# Tuning an antibody Fv against an IS110-like transposase domain

The target is a Lactobacillus protein containing an IS110-like transposase N-terminal domain, and the sequence here may be only part of it. The site covers two helical stretches and nearby loops, combining acidic and hydrophobic surfaces.

Target: MKQNIIFGIDVSSKSSTVCVVIDRIKQGETFKITNDSFGYQDLLDRLNQYLITPLVVFEATGVYSLSLQAFFRRLSYQVFKA

Starting Fv: VH: EVQLQESGPSLVKPSQTLSLTCSVTGDSRTSLMWSWIRKFPGNKLEYMGYIAGPTMAYYHPSLKSRISITRDTSKNQYYLQLNSVTTEDTATYYCASYTLDVWGAGTTVTVSS VL: DIVLTQSPATLSVTPGDSVSLSCRASQSVRNHLHWYQQKSHESPRLLIKYASELLSGIPSRFSGSGSGTDFTLSINSVETEDFGMYFCQQRNPFSNTFGGGTKLEIK

The predicted pose of the binder on its target:
């Protein structure tokens, strides 16, 4: 039985806000990560809690998502811009 | 509950390829990310690498030229290949979850002529 | 590369003693530092994640502290089943290293 697991990320200048949705139901409260390797590692550790690779979708204005994209690109983890 | 078991040869000759299998059984909460770790004589641990999803992998820089970690999801198995082994690759090999909270029992591999 | 230095290499104690094991990172890992125990002929066991988060089922006599580069695993009143090897590990998707270990042995 597959779940539809989506991590929605609202990228801003200092941090990013993450929302987890499973089968269209929001899971818990949103949380923030730093826009650096430590914050992205925290996000990856949460992604790894699931049996199915979650879909990661981000929204950003300007260049603030470049570090997020670079981190996941280096891992060959595809992320999608809304 | 998730259980991991390593299998493969206990003796490999220098210059050959070491191939190990990690079989995963139990709880359906199995992570898609799996690691290989080895322990050398003298109790030193080395994180060899992990695989995640169909294409994502990380390999220790010193092993990158000769290591491959792959999976077969239909068999729920994960594989380690280490090419061109030397006596320095003699170790106990473990598979484990990415977060290292679940470990296999380990399998000892000796590289010797 | 991030080097983790554990000290002492060997710690000899009597059951009932309280001990502290050190792990120092060559650069900041914030709280991304984890502790493992390995007894003879067993696989490693995760004790503490993220510097101070004790895993379920691990006795409360174990605790972890520190952040950045200096970390400590403490055992309050060592029991006979606690003897063995202890390793720290930093985990990052591009760098994953273990310390050299501390052997906790009976005096």
């Amino acid at each position: 039985m597959k779940q539809n697991i989506i991590f929605g990320i609202d990228v801003s200048s200092k941090s990013s806000t993450v929302c987890v949705v499973i089968d269209r139901i929001k899971q818990g409260e949103t949380f923030k990560i730093t826009n650096d390797s430590f914050g992205y590692q925290d996000l990856l550790d949460r992604l790894n809690q699931y049996l199915i690779t979650p879909l990661v979708v981000f929204e950003a204005t300007g260049v603030y998502s470049l570090s997020l994209q670079a981190f996941f690109r280096r891992l060959s983890y595809q992320v999608f811009k809304a | 509950e998730v259980q991991l078991q390593e299998s493969g040869p206990s003796l490999v000759k220098p210059s050959q390829t070491l191939s190990l299998t990690c079989s995963v059984t139990g709880d359906s909460r199995t992570s898609l990310m799996w690691s290989w770790i080895r322990k050398f004589p003298g109790n030193k641990l080395e994180y060899m690498g992990y695989i995640a999803g169909p294409t994502m992998a990380y390999y220790h820089p010193s092993l990158k030229s000769r290591i491959s970690i792959t999976r077969d999801t239909s068999k729920n198995q994960y594989y380690l290949q280490l090419n061109s082994v030397t006596t320095e690759d003699t170790a106990t090999y473990y598979c484990a979850s990415y977060t290292l909270d679940v470990w296999g029992a380990g399998t000892t591999v000796t590289v010797s002529s | 590369d991030i080097v983790l230095t554990q000290s002492p290499a060997t710690l000899s104690v009597t059951p009932g003693d309280s001990v502290s094991l050190s792990c120092r990172a060559s650069q900041s890992v914030r709280n991304h530092l984890h502790w493992y125990q390995q007894k003879s002929h067993e696989s490693p066991r995760l004790l503490i994640k993220y510097a101070s988060e004790l895993l379920s089922g691990i006795p409360s006599r174990f605790s972890g502290s520190g952040s950045g580069t200096d970390f400590t695993l403490s055992i309050n009143s060592v029991e006979t089943e606690d003897f063995g090897m202890y390793f720290c590990q930093q985990r990052n998707p591009f760098s994953n290293t273990f310390g050299g270990g501390t052997k906790l042995e009976i005096k």

Numbering is sequential along each chain. Binder residues carry VH or VL, and residues without a prefix belong to the target. All structures are predictions, and binding effects are computed from them, not measured.

At the start, VL R30 forms a salt bridge with D36, VL H32 hydrogen-bonds to Q41 and D42, and VL Y50 and VL R91 engage D45. VL P93 and VL F94 cover F71 and L75, while VH lies against N48, L51, L75 and Y77. Each round is compared with the parent, the best design so far.

## VL V29A and VL R30Y

VL V29A and VL R30Y, made together in CDR-L1, rank far worse, and the parent stays. VL V29 only grazes F38, whereas VL R30 rests on that ring and pairs with D36. The variant cannot be placed reliably on the target. Tyrosine cannot supply the salt bridge, which is a plausible cause, but the smaller alanine may also unsettle the loop.

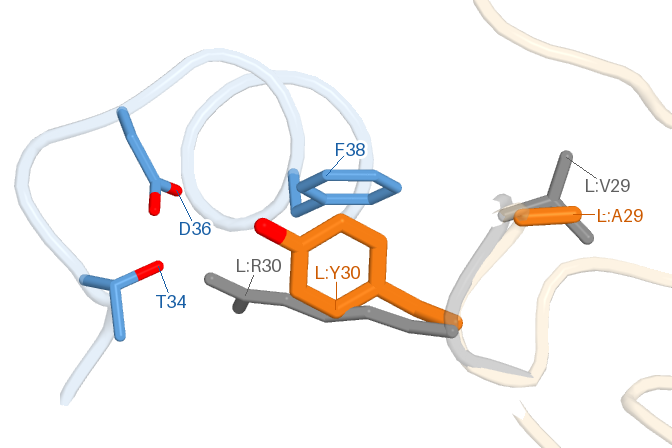
VL V29A and VL R30Y, overlaid on the parent's pose near T34, D36 and F38, with old side chains gray, new ones orange and target residues blue. Here and below, any dashes link polar atoms that lie close in one sampled model; the discussion ignores those that don't recur across predictions.

## VH S31R

In CDR-H1, VH S31R is computed to be neutral and is not kept. Serine brushes N48 and L51, and arginine adds only a light touch on the target's Y50. VH T55 gains a hydrogen bond to S76, but the long new side chain itself finds no firm partner.

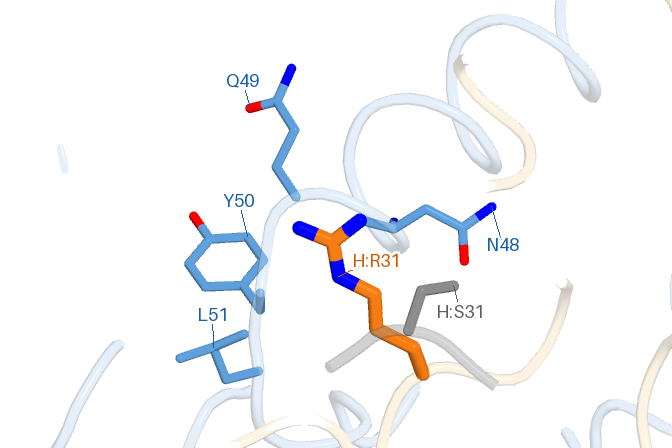
VH S31R near target N48, Q49, Y50 and L51, with the parent overlaid on the new pose.

## VL F94Y

Adding a hydroxyl in CDR-L3 with VL F94Y leaves the ranking about the same, so phenylalanine stays. The ring keeps R74 but exchanges F71 and L75 for S37, and VL P93 also leaves L75. Q41 takes a hydrogen bond from VH Y98 in place of VL H32. Gains and losses appear to balance.

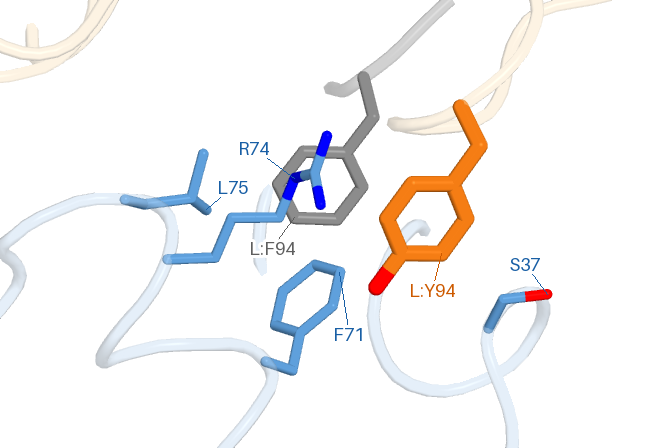
VL F94Y among S37, F71, R74 and L75.

## VH T30P

VH T30P is predicted to leave binding essentially unchanged and is set aside. Threonine at this CDR-H1 position scarcely reaches L51, while proline packs against it. A nonpolar ring suits leucine, but this added contact seems to count for little.

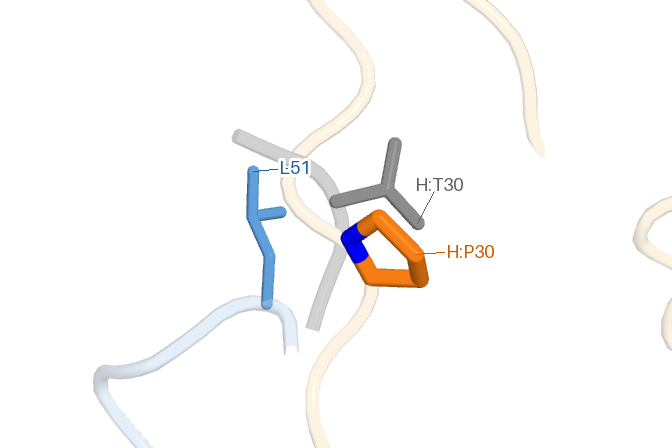
VH T30P beside L51.

## VL N92Y

With VL N92Y in CDR-L3, the design ranks level with the parent, which is retained. A faint contact with Q41 gives way to aromatic packing on F38. Elsewhere, VH T30 gains a backbone hydrogen bond with L51, and VH Y98 replaces VL H32 in bonding to Q41. VL P93 trades L44 and L75 for S37, a loss of hydrophobic contact that may offset the gains.

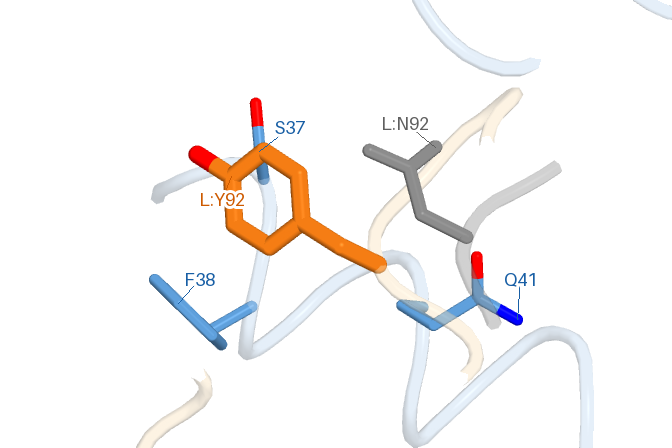
VL N92Y with S37, F38 and Q41.

## VL R30V and VL H32M

The pairing of VL R30V with VL H32M is computed to be unfavorable and is dropped. Both original CDR-L1 residues lie on F38, with arginine also bridging to D36 and histidine bonding to Q41 and D42. The variant's position on the target is uncertain. Two nonpolar replacements probably serve this acidic patch poorly, though their effects cannot be separated.

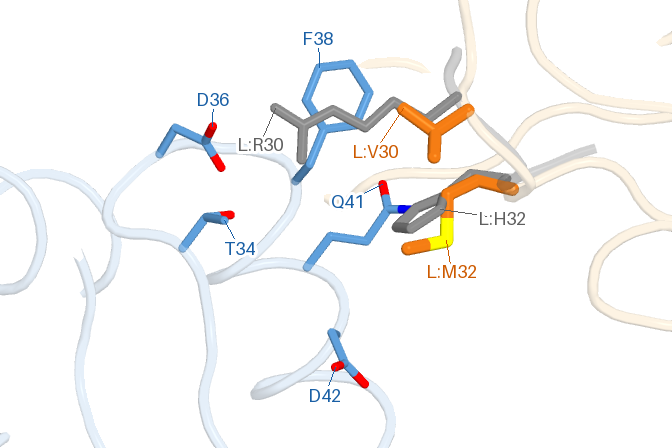
VL R30V and VL H32M with T34, D36, F38, Q41 and D42.

## VH P54D

VH P54D, in CDR-H2, ranks better and gives the new parent. Neither proline nor aspartate makes a consistent target contact, although VH L32 now packs against Y77. Removing proline may let the loop relax, but direct contacts do not explain the gain.

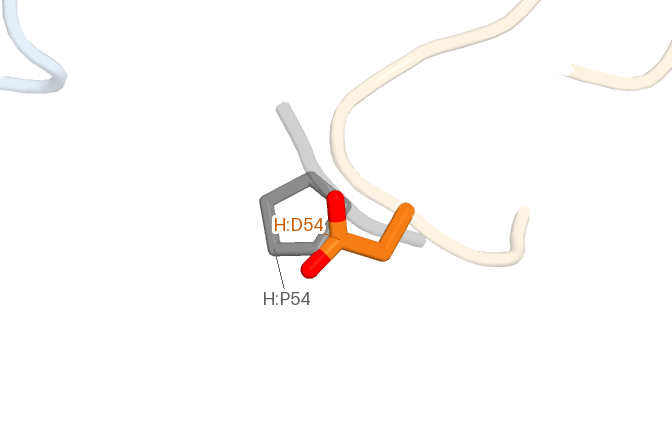
VH P54D, with no target residue near enough to draw.

## VH L32R

The CDR-H1 change VH L32R is predicted to boost binding and is carried forward. Leucine sits against T53 and Y77. Arginine keeps T53 and donates a hydrogen bond to the S76 backbone, as befits a side chain with a nonpolar stem and a polar tip. VL H32 and VL Y50 also gain hydrogen bonds to D42, so the benefit may come partly from how the whole Fv sits.

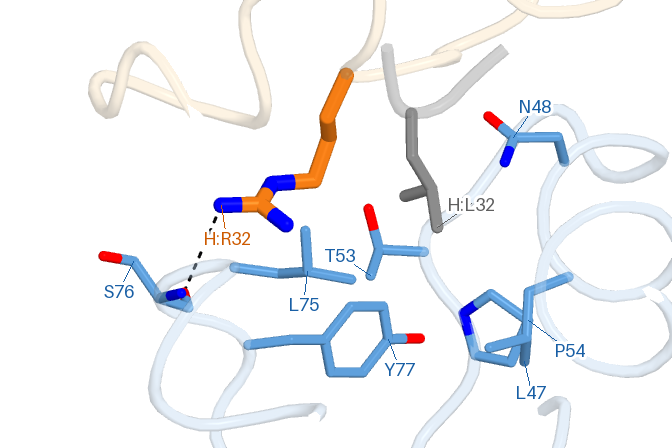
VH L32R near T53, L75, S76 and Y77.

## VL R30K

VL R30K keeps the positive charge in CDR-L1 and ranks worse, so arginine stays. Lysine still lies on F38 but loses the hydrogen bond to T34 and the salt bridge to D36. Charge alone appears insufficient: arginine's longer reach and broad guanidinium group probably let it hold both partners.

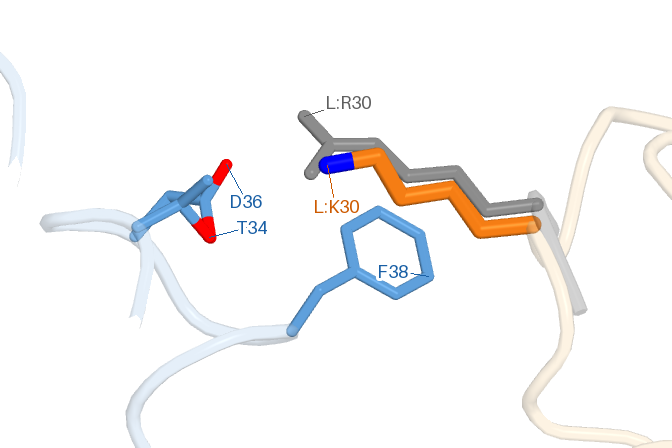
VL R30K with T34, D36 and F38.

## VH S31P

Placing proline in CDR-H1 with VH S31P is predicted to diminish binding, and the parent stands. Both residues only skim N48, with proline also brushing the target's Y50. Farther away, VL P93 gains L75 while VL Y50 loses its bond to D42. The local contacts explain little; proline may constrain the backbone awkwardly.

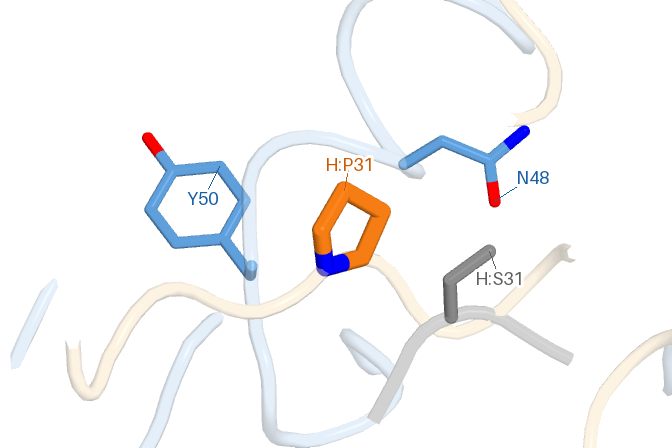
VH S31P near target N48 and Y50.

## VH M33N and VH Y98R

Together, VH M33N in CDR-H1 and VH Y98R in CDR-H3 are computed to be strongly unfavorable, and neither is kept. In the parent both residues cover L44, and the tyrosine also packs against and hydrogen-bonds to Q41. Asparagine instead bonds to N48, and arginine pairs with D45. The Fv shifts, taking VH R29 off L51 and both VH Y50 and VH A52 off L75. New polar bonds apparently cannot repay the lost hydrophobic packing.

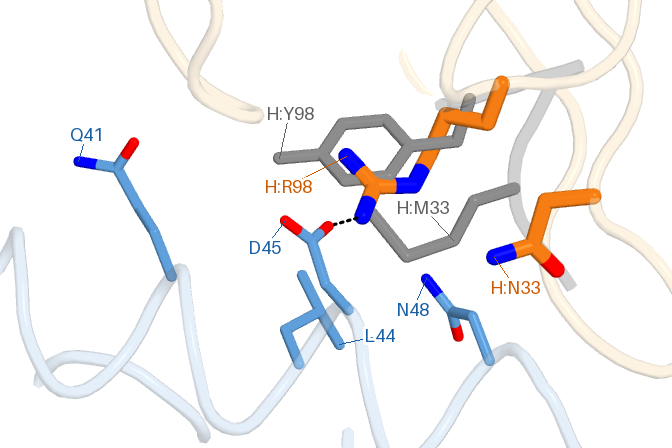
VH M33N and VH Y98R with Q41, L44, D45 and N48.

## VH Y50I and VH A57L

In CDR-H2, VH Y50I plus VH A57L ranks worse and is discarded. Tyrosine packs against L75, whereas isoleucine makes no lasting contact. Leucine takes up L75, which alanine only grazed, and VH T55 loses its bond to S76. How L75 is covered may therefore matter, though neither change is tested alone.

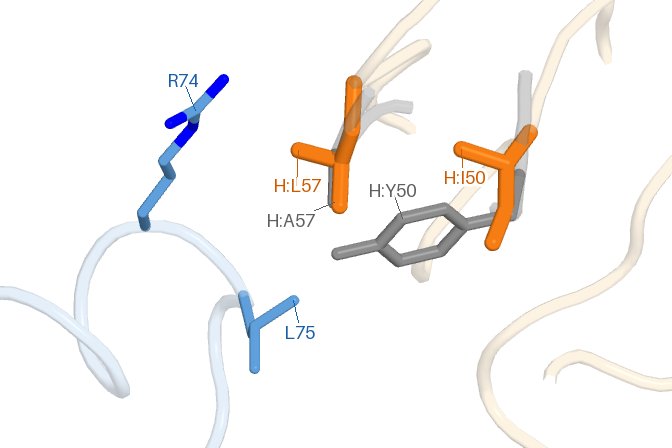
VH Y50I and VH A57L beside R74 and L75.

## VH A52S and VH D101K

Combining VH A52S in CDR-H2 with VH D101K in CDR-H3 is computed to be favorable, and both enter the parent. Serine preserves alanine's packing on L75 and adds a hydrogen bond to its backbone. Neither residue at VH position 101 holds a target contact, and VL H32 and VL Y50 lose their bonds to D42. The gain could reflect the new hydroxyl, a more positive Fv facing an acidic site, or both.

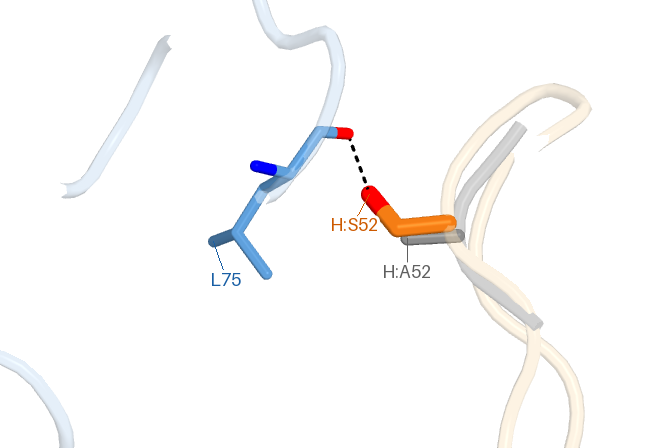
VH A52S beside L75.

## VL V29I and VL Y50K

VL V29I with VL Y50K is predicted to diminish binding sharply, so the parent remains. Isoleucine, like valine, hardly meets F38. In CDR-L2, tyrosine's hydrogen bond to D45 is replaced by a lysine salt bridge to D42. VH R32 and VH S52 lose their bonds to the L75 backbone, and VH Y50 yields its packing there to VH M56 and VL F94. Switching acidic partners may disturb the distant VH contacts, but isoleucine could contribute too.

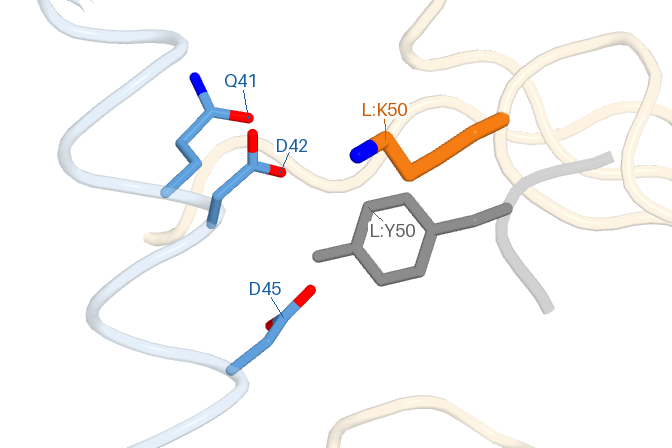
VL Y50K with Q41, D42 and D45.

## VL F94Y on the current parent

Tried in this background, VL F94Y ranks worse and is not adopted. The ring again keeps R74 and leaves F71 for S37. This time VL N92 loses its packing and hydrogen bond with S37, and VH R32 loses its bond to the L75 backbone, although the bonds to D42 return. Tyrosine may now compete with VL N92, which would explain why a once neutral change carries a cost.

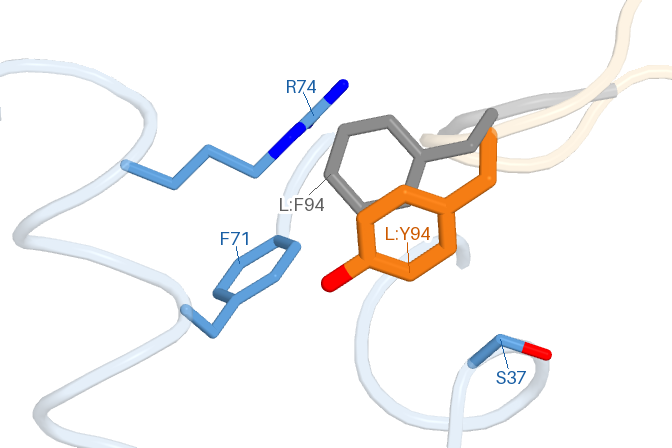
VL F94Y among S37, F71 and R74.

## VH R32I

VH R32I is computed to be roughly neutral, and the parent keeps arginine. Isoleucine retains Y77 but gives up T53 and the backbone bonds to L75 and S76, while VL N92 stops packing on S37. Those bonds thus seem dispensable here, although arginine outranked leucine earlier. Perhaps VH S52 now secures this region, or isoleucine fits better than leucine.

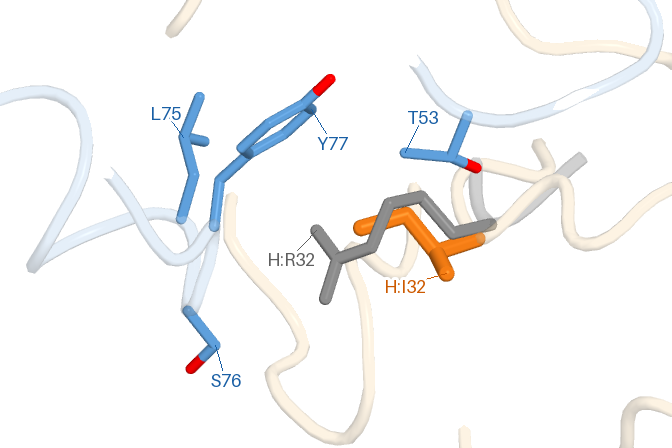
VH R32I with T53, L75, S76 and Y77.

## The resulting design

The best design carries VH L32R, VH A52S, VH P54D and VH D101K, with VL unchanged. It ranks far better than the start, and its interface is predicted with confidence.

Final Fv: VH: EVQLQESGPSLVKPSQTLSLTCSVTGDSRTSRMWSWIRKFPGNKLEYMGYISGDTMAYYHPSLKSRISITRDTSKNQYYLQLNSVTTEDTATYYCASYTLKVWGAGTTVTVSS VL: DIVLTQSPATLSVTPGDSVSLSCRASQSVRNHLHWYQQKSHESPRLLIKYASELLSGIPSRFSGSGSGTDFTLSINSVETEDFGMYFCQQRNPFSNTFGGGTKLEIK

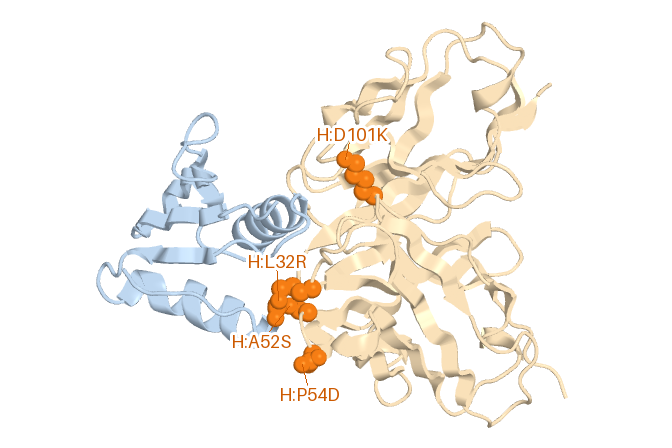
The whole final complex, with the target pale blue, the binder pale orange and side chains that differ from the start as orange spheres.

## What this target wants from a binder

On the acidic side, the predictions favor precisely placed polar groups. VL R30 spans T34, D36 and F38, a role lysine does not fill. VL H32 lies against F38 and Q41, while VL Y50 and VL R91 hold D45. Bonds to D42 appear optional.

On the hydrophobic surfaces, they favor keeping large nonpolar or aromatic side chains: VH M33 and VH Y98 on L44, VH Y50 on L75, and VL F94, beside VL P93, on F71. The backbone of L75 and S76 accepts hydrogen bonds, from the small VH S52 and the long VH R32, although isoleucine serves about as well at VH position 32 in the final background. Outside direct contact, VH D54 is favored, as is VH K101 in combination with VH S52.

The predictions argue against replacing VL R30, putting proline at VH position 31, or adding a hydroxyl to VL F94 in the final design. Paired changes also caution against trading L44 packing or the VL Y50 bond to D45 for a new salt bridge.